# Nanobody substitutions against a PcfJ domain-containing protein

The target is a PcfJ domain-containing protein from Hyphomicrobiales: MAGAALTDWSWSPSKGAATRDAYVIMQLRTAEDLVAESRAMHHCVASYADKCIAGHASIWSLRYRHAGKTQRLLTIELNPRHRAVQIRGFANRVAHADERKVLERWAKARGIELPQT

The starting nanobody, numbered sequentially along its chain, is: QVQLVETGGGLVQAGGSLRLSCVASGGSFRILFMGWFRQAPGKERDFVAGIIWEGGSTYYQDSVKGRFTISRDNAKNTVYLQMNSLKPEDTAVYYCKAYIVYRSSGDPLNSVWGRGTLVTVSS

Predicted complex (target, then binder):
């Protein structure tokens, strides 16, 4: 699968307590990663897998890590120009306001363009 | 190379049923996902139903929910589509699609299409 030129990103809202909680945005780099995301988030892998095979998309997962547990929050599709063309949560829900703020930090740090909504 | 072969298409009256089968064969591979797409004349190829191989999670287009059921047989590398309560708007060529990885080439994702099987639903 094609990877993006960007590296994984993390941010902790707690100063000096990175291991207590953190947001992580990581690229789904393997076929198994894409299928696991599809299963966990209840959105069909067929909606993005062909774009990834063709090198027209990279798929990123926003996760929240707390107390040794990790929760998937959003799946993000980037195009080759680092524009987020789709952002969806579990069962295609839209991002919550607090999740959007995390995405805005990531986008600023990585030069990513987020859609208006 | 992996090949997908569909069977089970045909002509059926509205309200009738058909069962499609698709077998994946050829070499050493793992199936990650198999599913069905359809293309009606003058339209684009649309997703119908899919199944994630491990665990068996299923996905359906809204227009077929409750009428179509996807299933698989792991031992036979086969996916099935049971189509009940067929309507004339279900008339299309039905294509099997798989996402696979070849054991000999590591883990890169590959997609494979079948050649399709025609389903005609008469009114």

All structures and binding changes here come from computer predictions, and none is measured.

Design 1. With Y59L/D107K, predicted affinity falls sharply from that of the starting nanobody, which remains the reference, the best design so far. In CDR2, Tyr59 hydrogen-bonds to the backbone of target Ser38 and packs against target His42 and Cys44, while Asp107 in CDR3 only grazes target Ala31. The variant has no reliable pose. Leucine cannot make that hydrogen bond, but either substitution could be responsible.

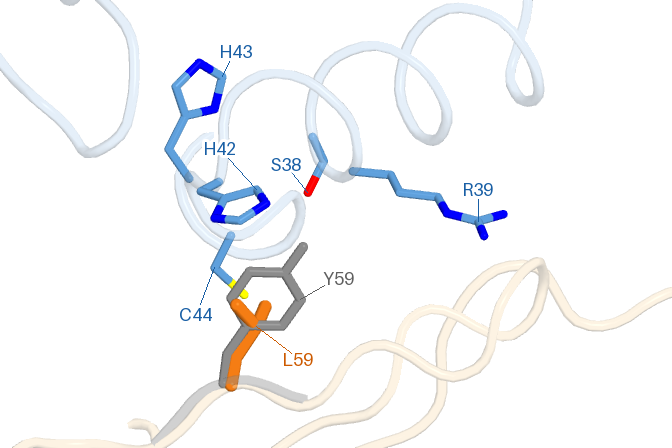
Y59L overlaid on the reference pose near target Ser38, His42 and Cys44, with the old side chain gray, the new one orange and target residues blue. Dashes in these pictures mark polar contacts in a single prediction; only those that persist from model to model count as bonds in the text.

Design 2. Y59L/P108E also makes predicted affinity fall steeply, leaving the binding mode uncertain. Pro108 in CDR3 has no consistent target contact, although proline can stiffen a loop. Since both designs so far remove Tyr59, its loss is the likelier cause in this background.

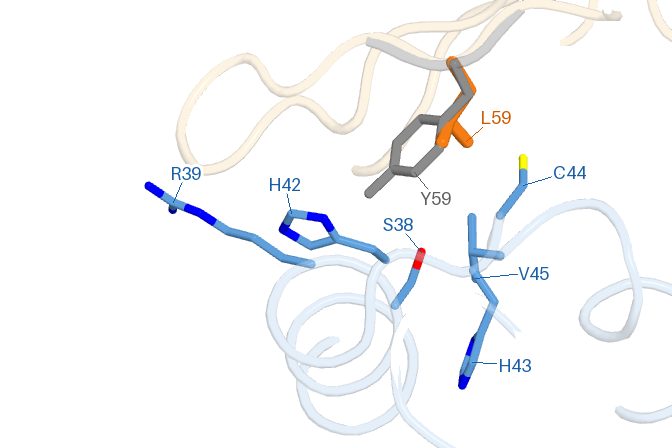
Y59L overlaid on the reference pose beside target Ser38, His42 and Cys44.

Design 3. For F33T/D107K, predicted affinity falls far below the reference, and no dependable pose emerges. Phe33 in CDR1 lies against target Cys44, Val45 and Ala46. A small, polar threonine would probably cover this patch poorly, though its effect is not separated from that of Lys107.

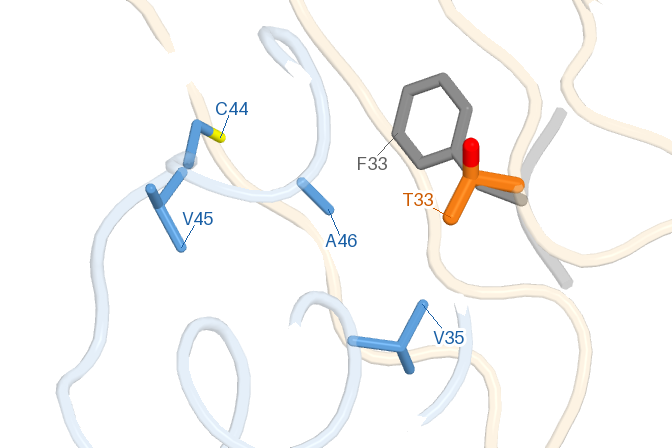
F33T beside target Cys44, Val45 and Ala46.

Design 4. With I52Y/Y59L, predicted affinity rises sharply, and this becomes the reference. Tyr52 in CDR2 keeps isoleucine's packing on target Val35, Ser38 and Arg39, and adds hydrogen bonds to target Ser38 and the backbone of target His43. Leu59 retains only the contact with target Cys44. Elsewhere, binder Glu54 gains a salt bridge to target Arg39 and binder Ser111 a hydrogen bond to target Asp50, while binder Phe33 leaves target Cys44 and Ala46. Tyr52 plausibly takes over the anchoring role of Tyr59, which would explain why leucine is now acceptable.

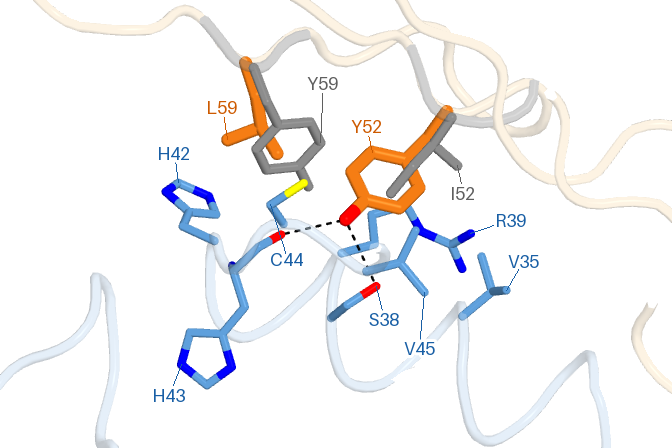
I52Y/Y59L with target Val35, Ser38, Arg39, His43 and Cys44.

Design 5. R30H/L109H brings a large fall in predicted affinity, with no convincing pose. In the reference, Arg30 in CDR1 forms a salt bridge with target Glu32, and Leu109 in CDR3 rests on target Ala31 and Ile53. Histidine is mostly uncharged and fairly polar, so it may be a poor stand-in at either site.

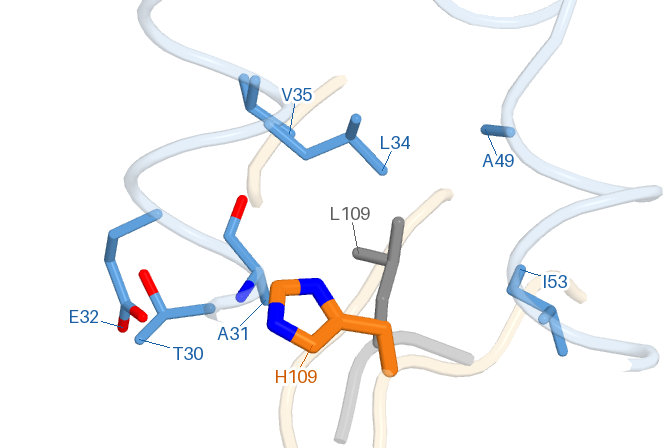
L109H overlaid on the reference pose near target Ala31 and Ile53.

Design 6. Under Y52E/L59Y, predicted affinity falls steeply. Glu52 packs and forms a salt bridge with target Arg39 but loses tyrosine's other contacts. The restored Tyr59 touches target His43 and Cys44 without recovering its original hydrogen bond. Binder Phe33 regains target Cys44, but binder Glu54 loses its salt bridge, Ser111 its hydrogen bond and Tyr99 its packing on target Val45. The new charge pair apparently cannot make up for these losses.

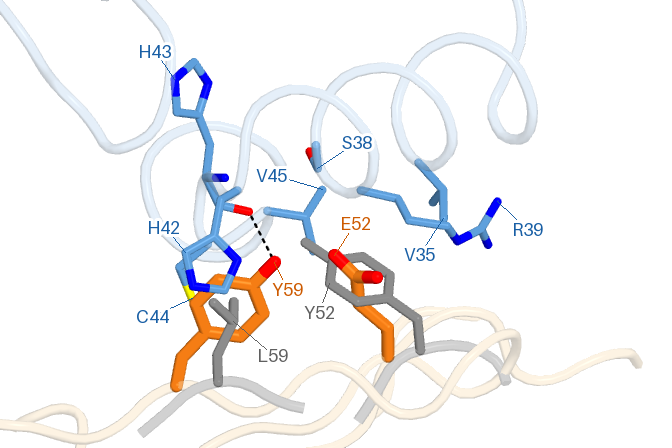
Y52E/L59Y with target Ser38, Arg39, His43 and Cys44.

Design 7. S111R alone makes predicted affinity fall sharply, and the nanobody cannot be placed reliably. Ser111 in CDR3 hydrogen-bonds to target Asp50. Arginine might seem a natural partner for aspartate, but it is probably too long for this spot, and binder Lys97 already pairs with that charge.

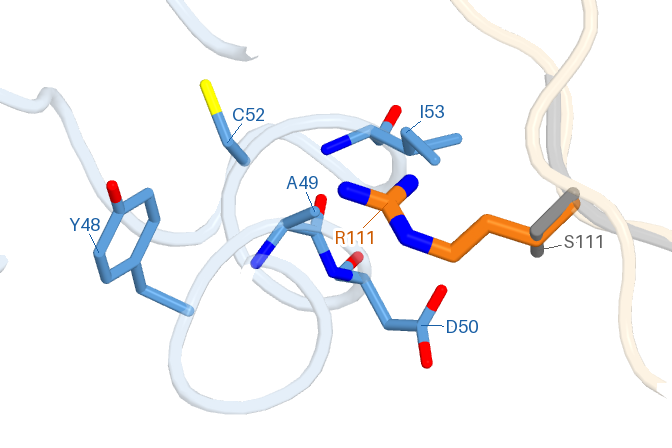
S111R overlaid on the reference pose near target Ala49, Asp50 and Ile53.

Design 8. With D107K alone, predicted affinity rises clearly, and the substitution is carried forward. Lys107, like the aspartate, only brushes target Ala31. The new contacts belong to binder Tyr52, which now packs on target Val45 and hydrogen-bonds to its backbone. Removing a negative charge near target Glu32 may ease repulsion, though the contacts do not establish this. The result also suggests that Lys107 was not the problem in designs 1 and 3.

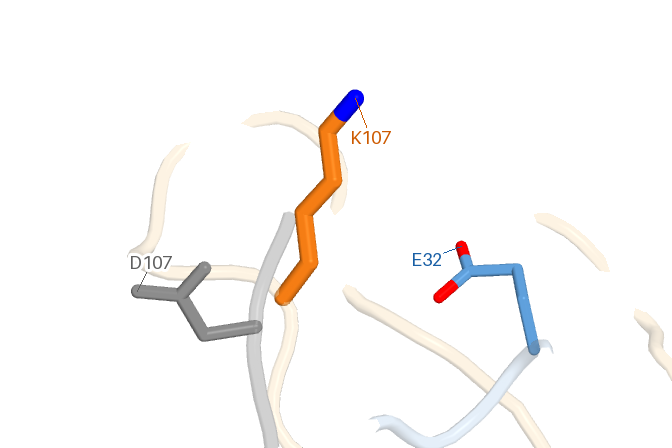
D107K near target Glu32.

Design 9. After R30G/F33L, predicted affinity falls a long way, and the pose is unresolved. Glycine removes Arg30's salt bridge to target Glu32 and may loosen CDR1. Leucine stays hydrophobic but lacks the flat ring that Phe33 sets against target Val45. Either loss could matter.

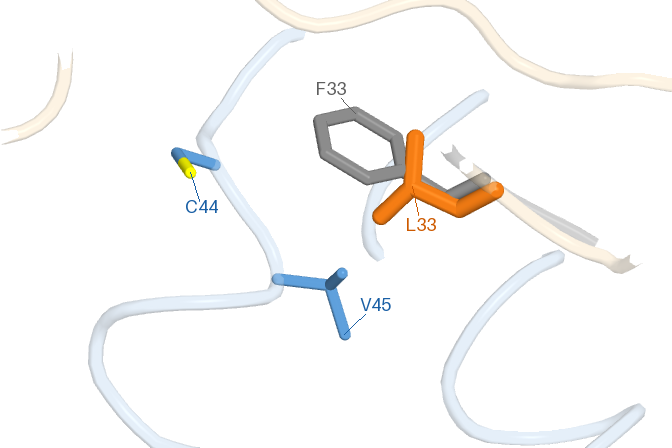
F33L beside target Cys44 and Val45.

Design 10. P108E/N110Y makes predicted affinity rise clearly, giving a new reference. Both CDR3 positions remain peripheral: Glu108 skims target Ala31, as proline did, and also target Met1, while Tyr110 is as lightly in touch with target Ile53 as asparagine was. Their neighbor Lys107, however, now packs on target Thr30 and makes a backbone-to-backbone hydrogen bond with target Ala31. The pair may help the loop settle against the target, but the credit cannot be divided.

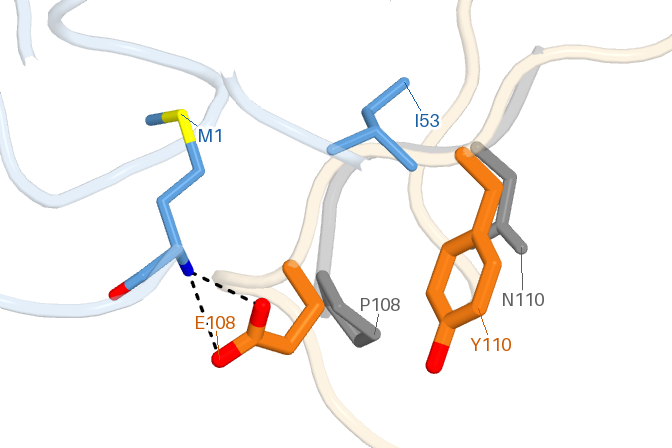
P108E/N110Y with target Met1 and Ile53.

Design 11. With Y52N/K107N, predicted affinity falls sharply. Asn52 loses all of tyrosine's hydrogen bonds and only just reaches target Val35, Ser38 and Arg39, and binder Glu54 stops packing on that arginine. Asn107 still rests on target Thr30 but lacks the backbone bond to target Ala31. The heavier loss is at position 52, where asparagine seems too short, though both substitutions may contribute.

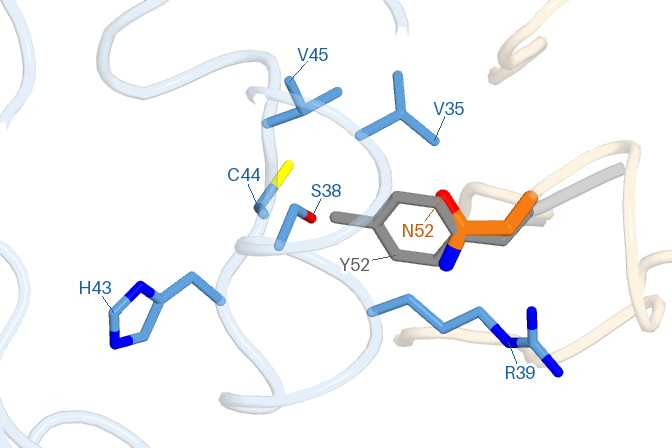
Y52N among target Val35, Ser38, Arg39, His43 and Val45.

Design 12. Predicted affinity for Y52S/Y110G falls far below the reference, with no settled pose. Serine keeps a hydroxyl but lacks the ring that carries it toward target His43 and Val45. Tyr110 has little contact to lose at target Ile53, although glycine there could make CDR3 more flexible.

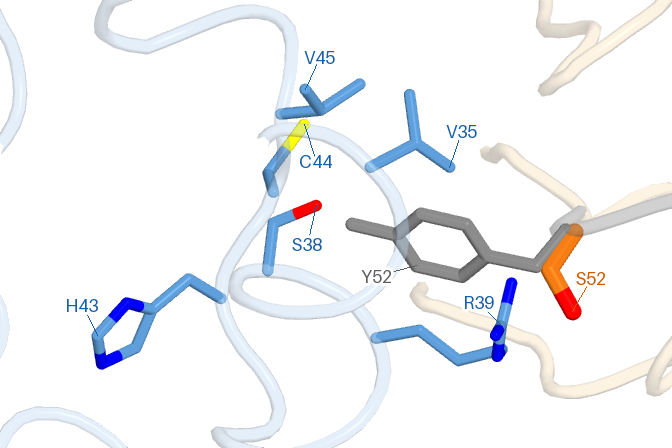
Y52S overlaid on the reference pose near target Ser38, His43 and Val45.

Design 13. K107V leaves predicted affinity essentially unchanged, and the reference keeps lysine. Val107 preserves both the packing on target Thr30 and the backbone bond to target Ala31. A positive charge thus appears unnecessary here, consistent with the gain in design 8 coming from the removal of aspartate.

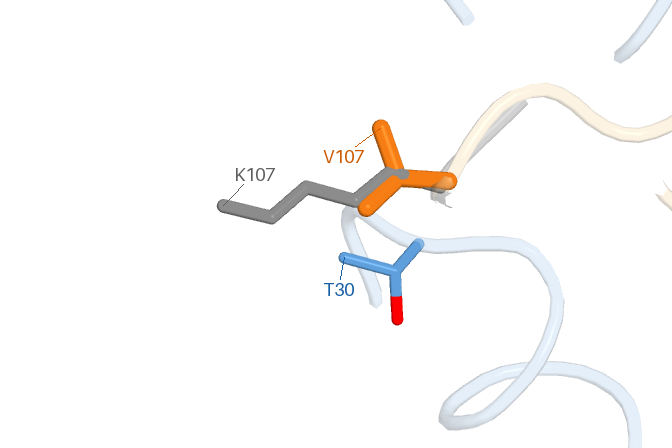
K107V beside target Thr30.

Design 14. With Y52K/K97H, predicted affinity falls steeply and no pose is well supported. Lys52 would replace the ring and its hydrogen bonds with a positive charge near target Arg39. In CDR3, histidine is shorter and usually neutral, so it is unlikely to maintain Lys97's salt bridge to target Asp50. Their separate costs are unknown.

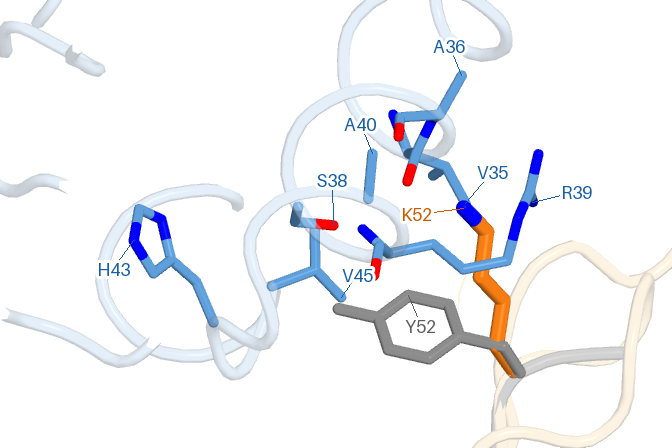
Y52K overlaid on the reference pose near target Val35, Ser38 and Arg39.

Design 15. Y99H/K107H produces a large fall in predicted affinity and an uncertain binding mode. Tyr99 in CDR3 lies along a target helix, covering Val45, Ala46, Ala49, Asp50 and Ile53 and hydrogen-bonding to Asp50. Histidine offers less reach and less hydrophobic surface. Because position 107 accepts both lysine and valine, Y99H is the stronger suspect, although His107 might disturb the contacts with target Thr30 and Ala31.

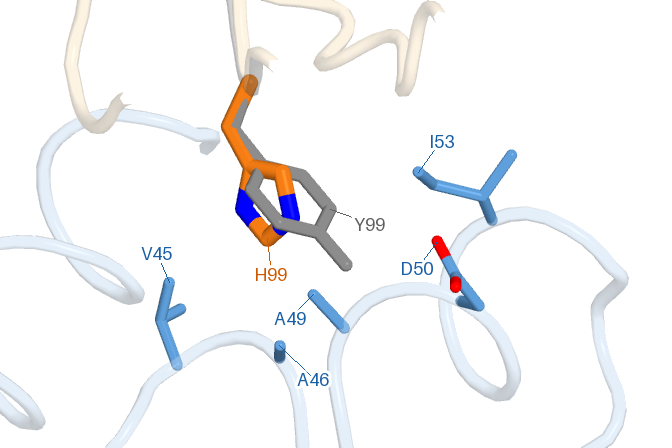
Y99H overlaid on the reference pose along target Val45, Ala46, Ala49, Asp50 and Ile53.

Design 16. For F33I/L109Y, predicted affinity again falls sharply, without a trustworthy pose. Branched isoleucine may not reproduce Phe33's fit on target Val45, and tyrosine may crowd the space Leu109 fills by target Ala31 and Ile53. Shape seems to matter as well as hydrophobicity at one or both sites.

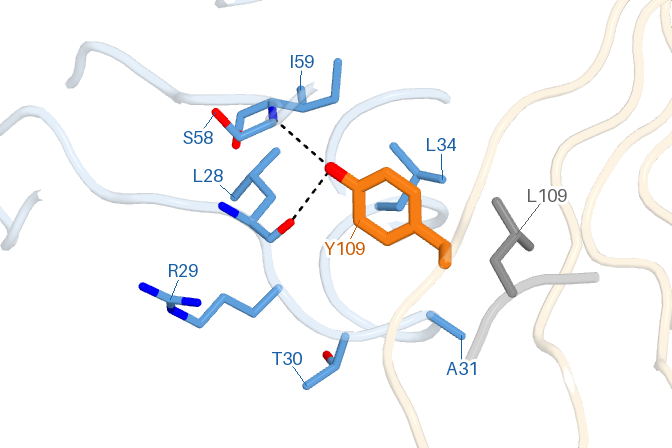
L109Y near target Thr30, Ala31 and Leu34.

Design 17. Y52R by itself makes predicted affinity fall steeply, and no reliable complex is found. This isolates the importance of Tyr52. Arginine is large and can donate hydrogen bonds, but it probably cannot match the ring's fit against target Val35 and Val45, and it may be repelled by target Arg39.

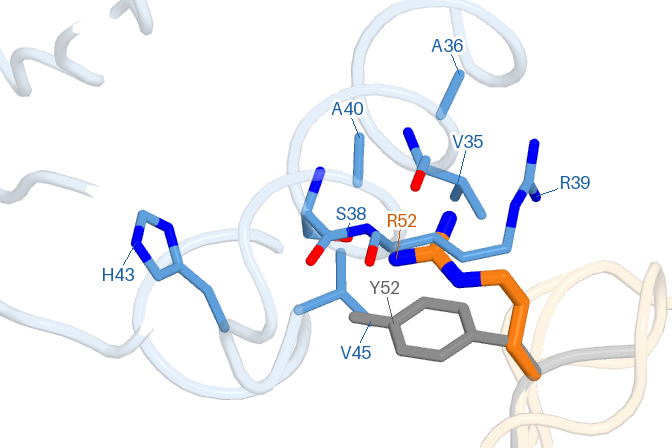
Y52R overlaid on the reference pose near target Val35, Arg39 and Val45.

Design 18. With Y52N/K97D, predicted affinity falls far short of the reference, and the pose is undetermined. Asn52 already made little contact in design 11. Asp97 additionally replaces the salt-bridge partner of target Asp50 with a like charge, which probably compounds the loss.

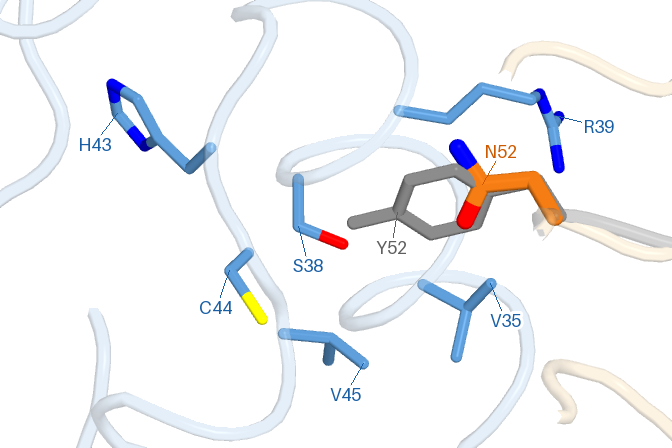
Y52N overlaid on the reference pose near target Ser38, Arg39 and His43.

Design 19. After E108V, predicted affinity holds about level, so the reference stays. Val108 keeps the faint contact with target Ala31 and drops the one with target Met1. Glutamate's charge therefore seems dispensable, and the gain in design 10 more likely reflects losing proline, adding Tyr110, or both.

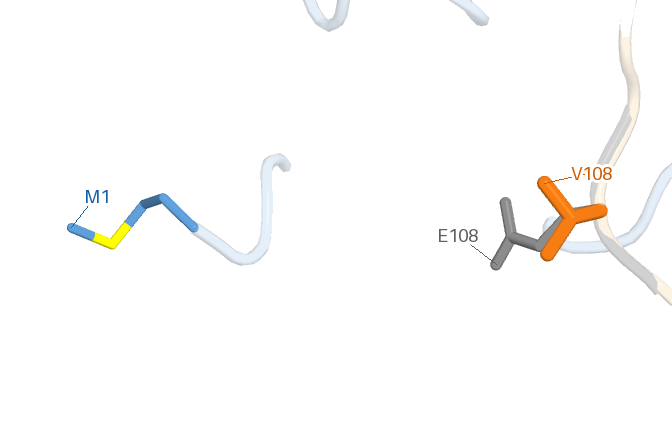
E108V near target Met1.

The best design overall is design 10, which carries I52Y/Y59L/D107K/P108E/N110Y and has a confidently modelled interface, with predicted affinity far above the start: QVQLVETGGGLVQAGGSLRLSCVASGGSFRILFMGWFRQAPGKERDFVAGIYWEGGSTLYQDSVKGRFTISRDNAKNTVYLQMNSLKPEDTAVYYCKAYIVYRSSGKELYSVWGRGTLVTVSS

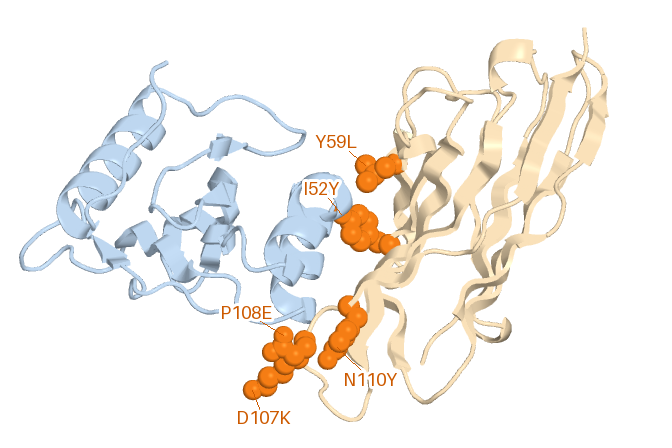
The whole final complex, with the target pale blue, the binder pale orange and side chains that differ from the start as orange spheres.

Against this target, the predictions favor above all a tyrosine at binder position 52. Its ring packs among target Val35, Ser38, Arg39 and Val45, and it hydrogen-bonds to target Ser38 and the backbone of target His43 and Val45. With it in place, Leu59 suffices beside binder Phe47 on target Cys44. Binder Tyr99, Phe33, Leu32 and Leu109 cover the largely nonpolar helical surfaces. Replacements of Tyr99, Phe33 and Leu109 all fare poorly, though only paired substitutions test them.

The favored designs also complement the target's charges: binder Arg30 meets target Glu32, binder Glu54 meets target Arg39, and binder Lys97 and the small Ser111 meet target Asp50. Binder positions 107 and 108 are more permissive, taking valine as readily as lysine and glutamate, respectively, and seem to help through the placement of the loop.

The predictions argue against small or charged residues at binder position 52, removing Tyr59 without Tyr52 present, aspartate at 107 and arginine at 111. They also suggest preserving the existing salt bridges and the shapes of the hydrophobic side chains.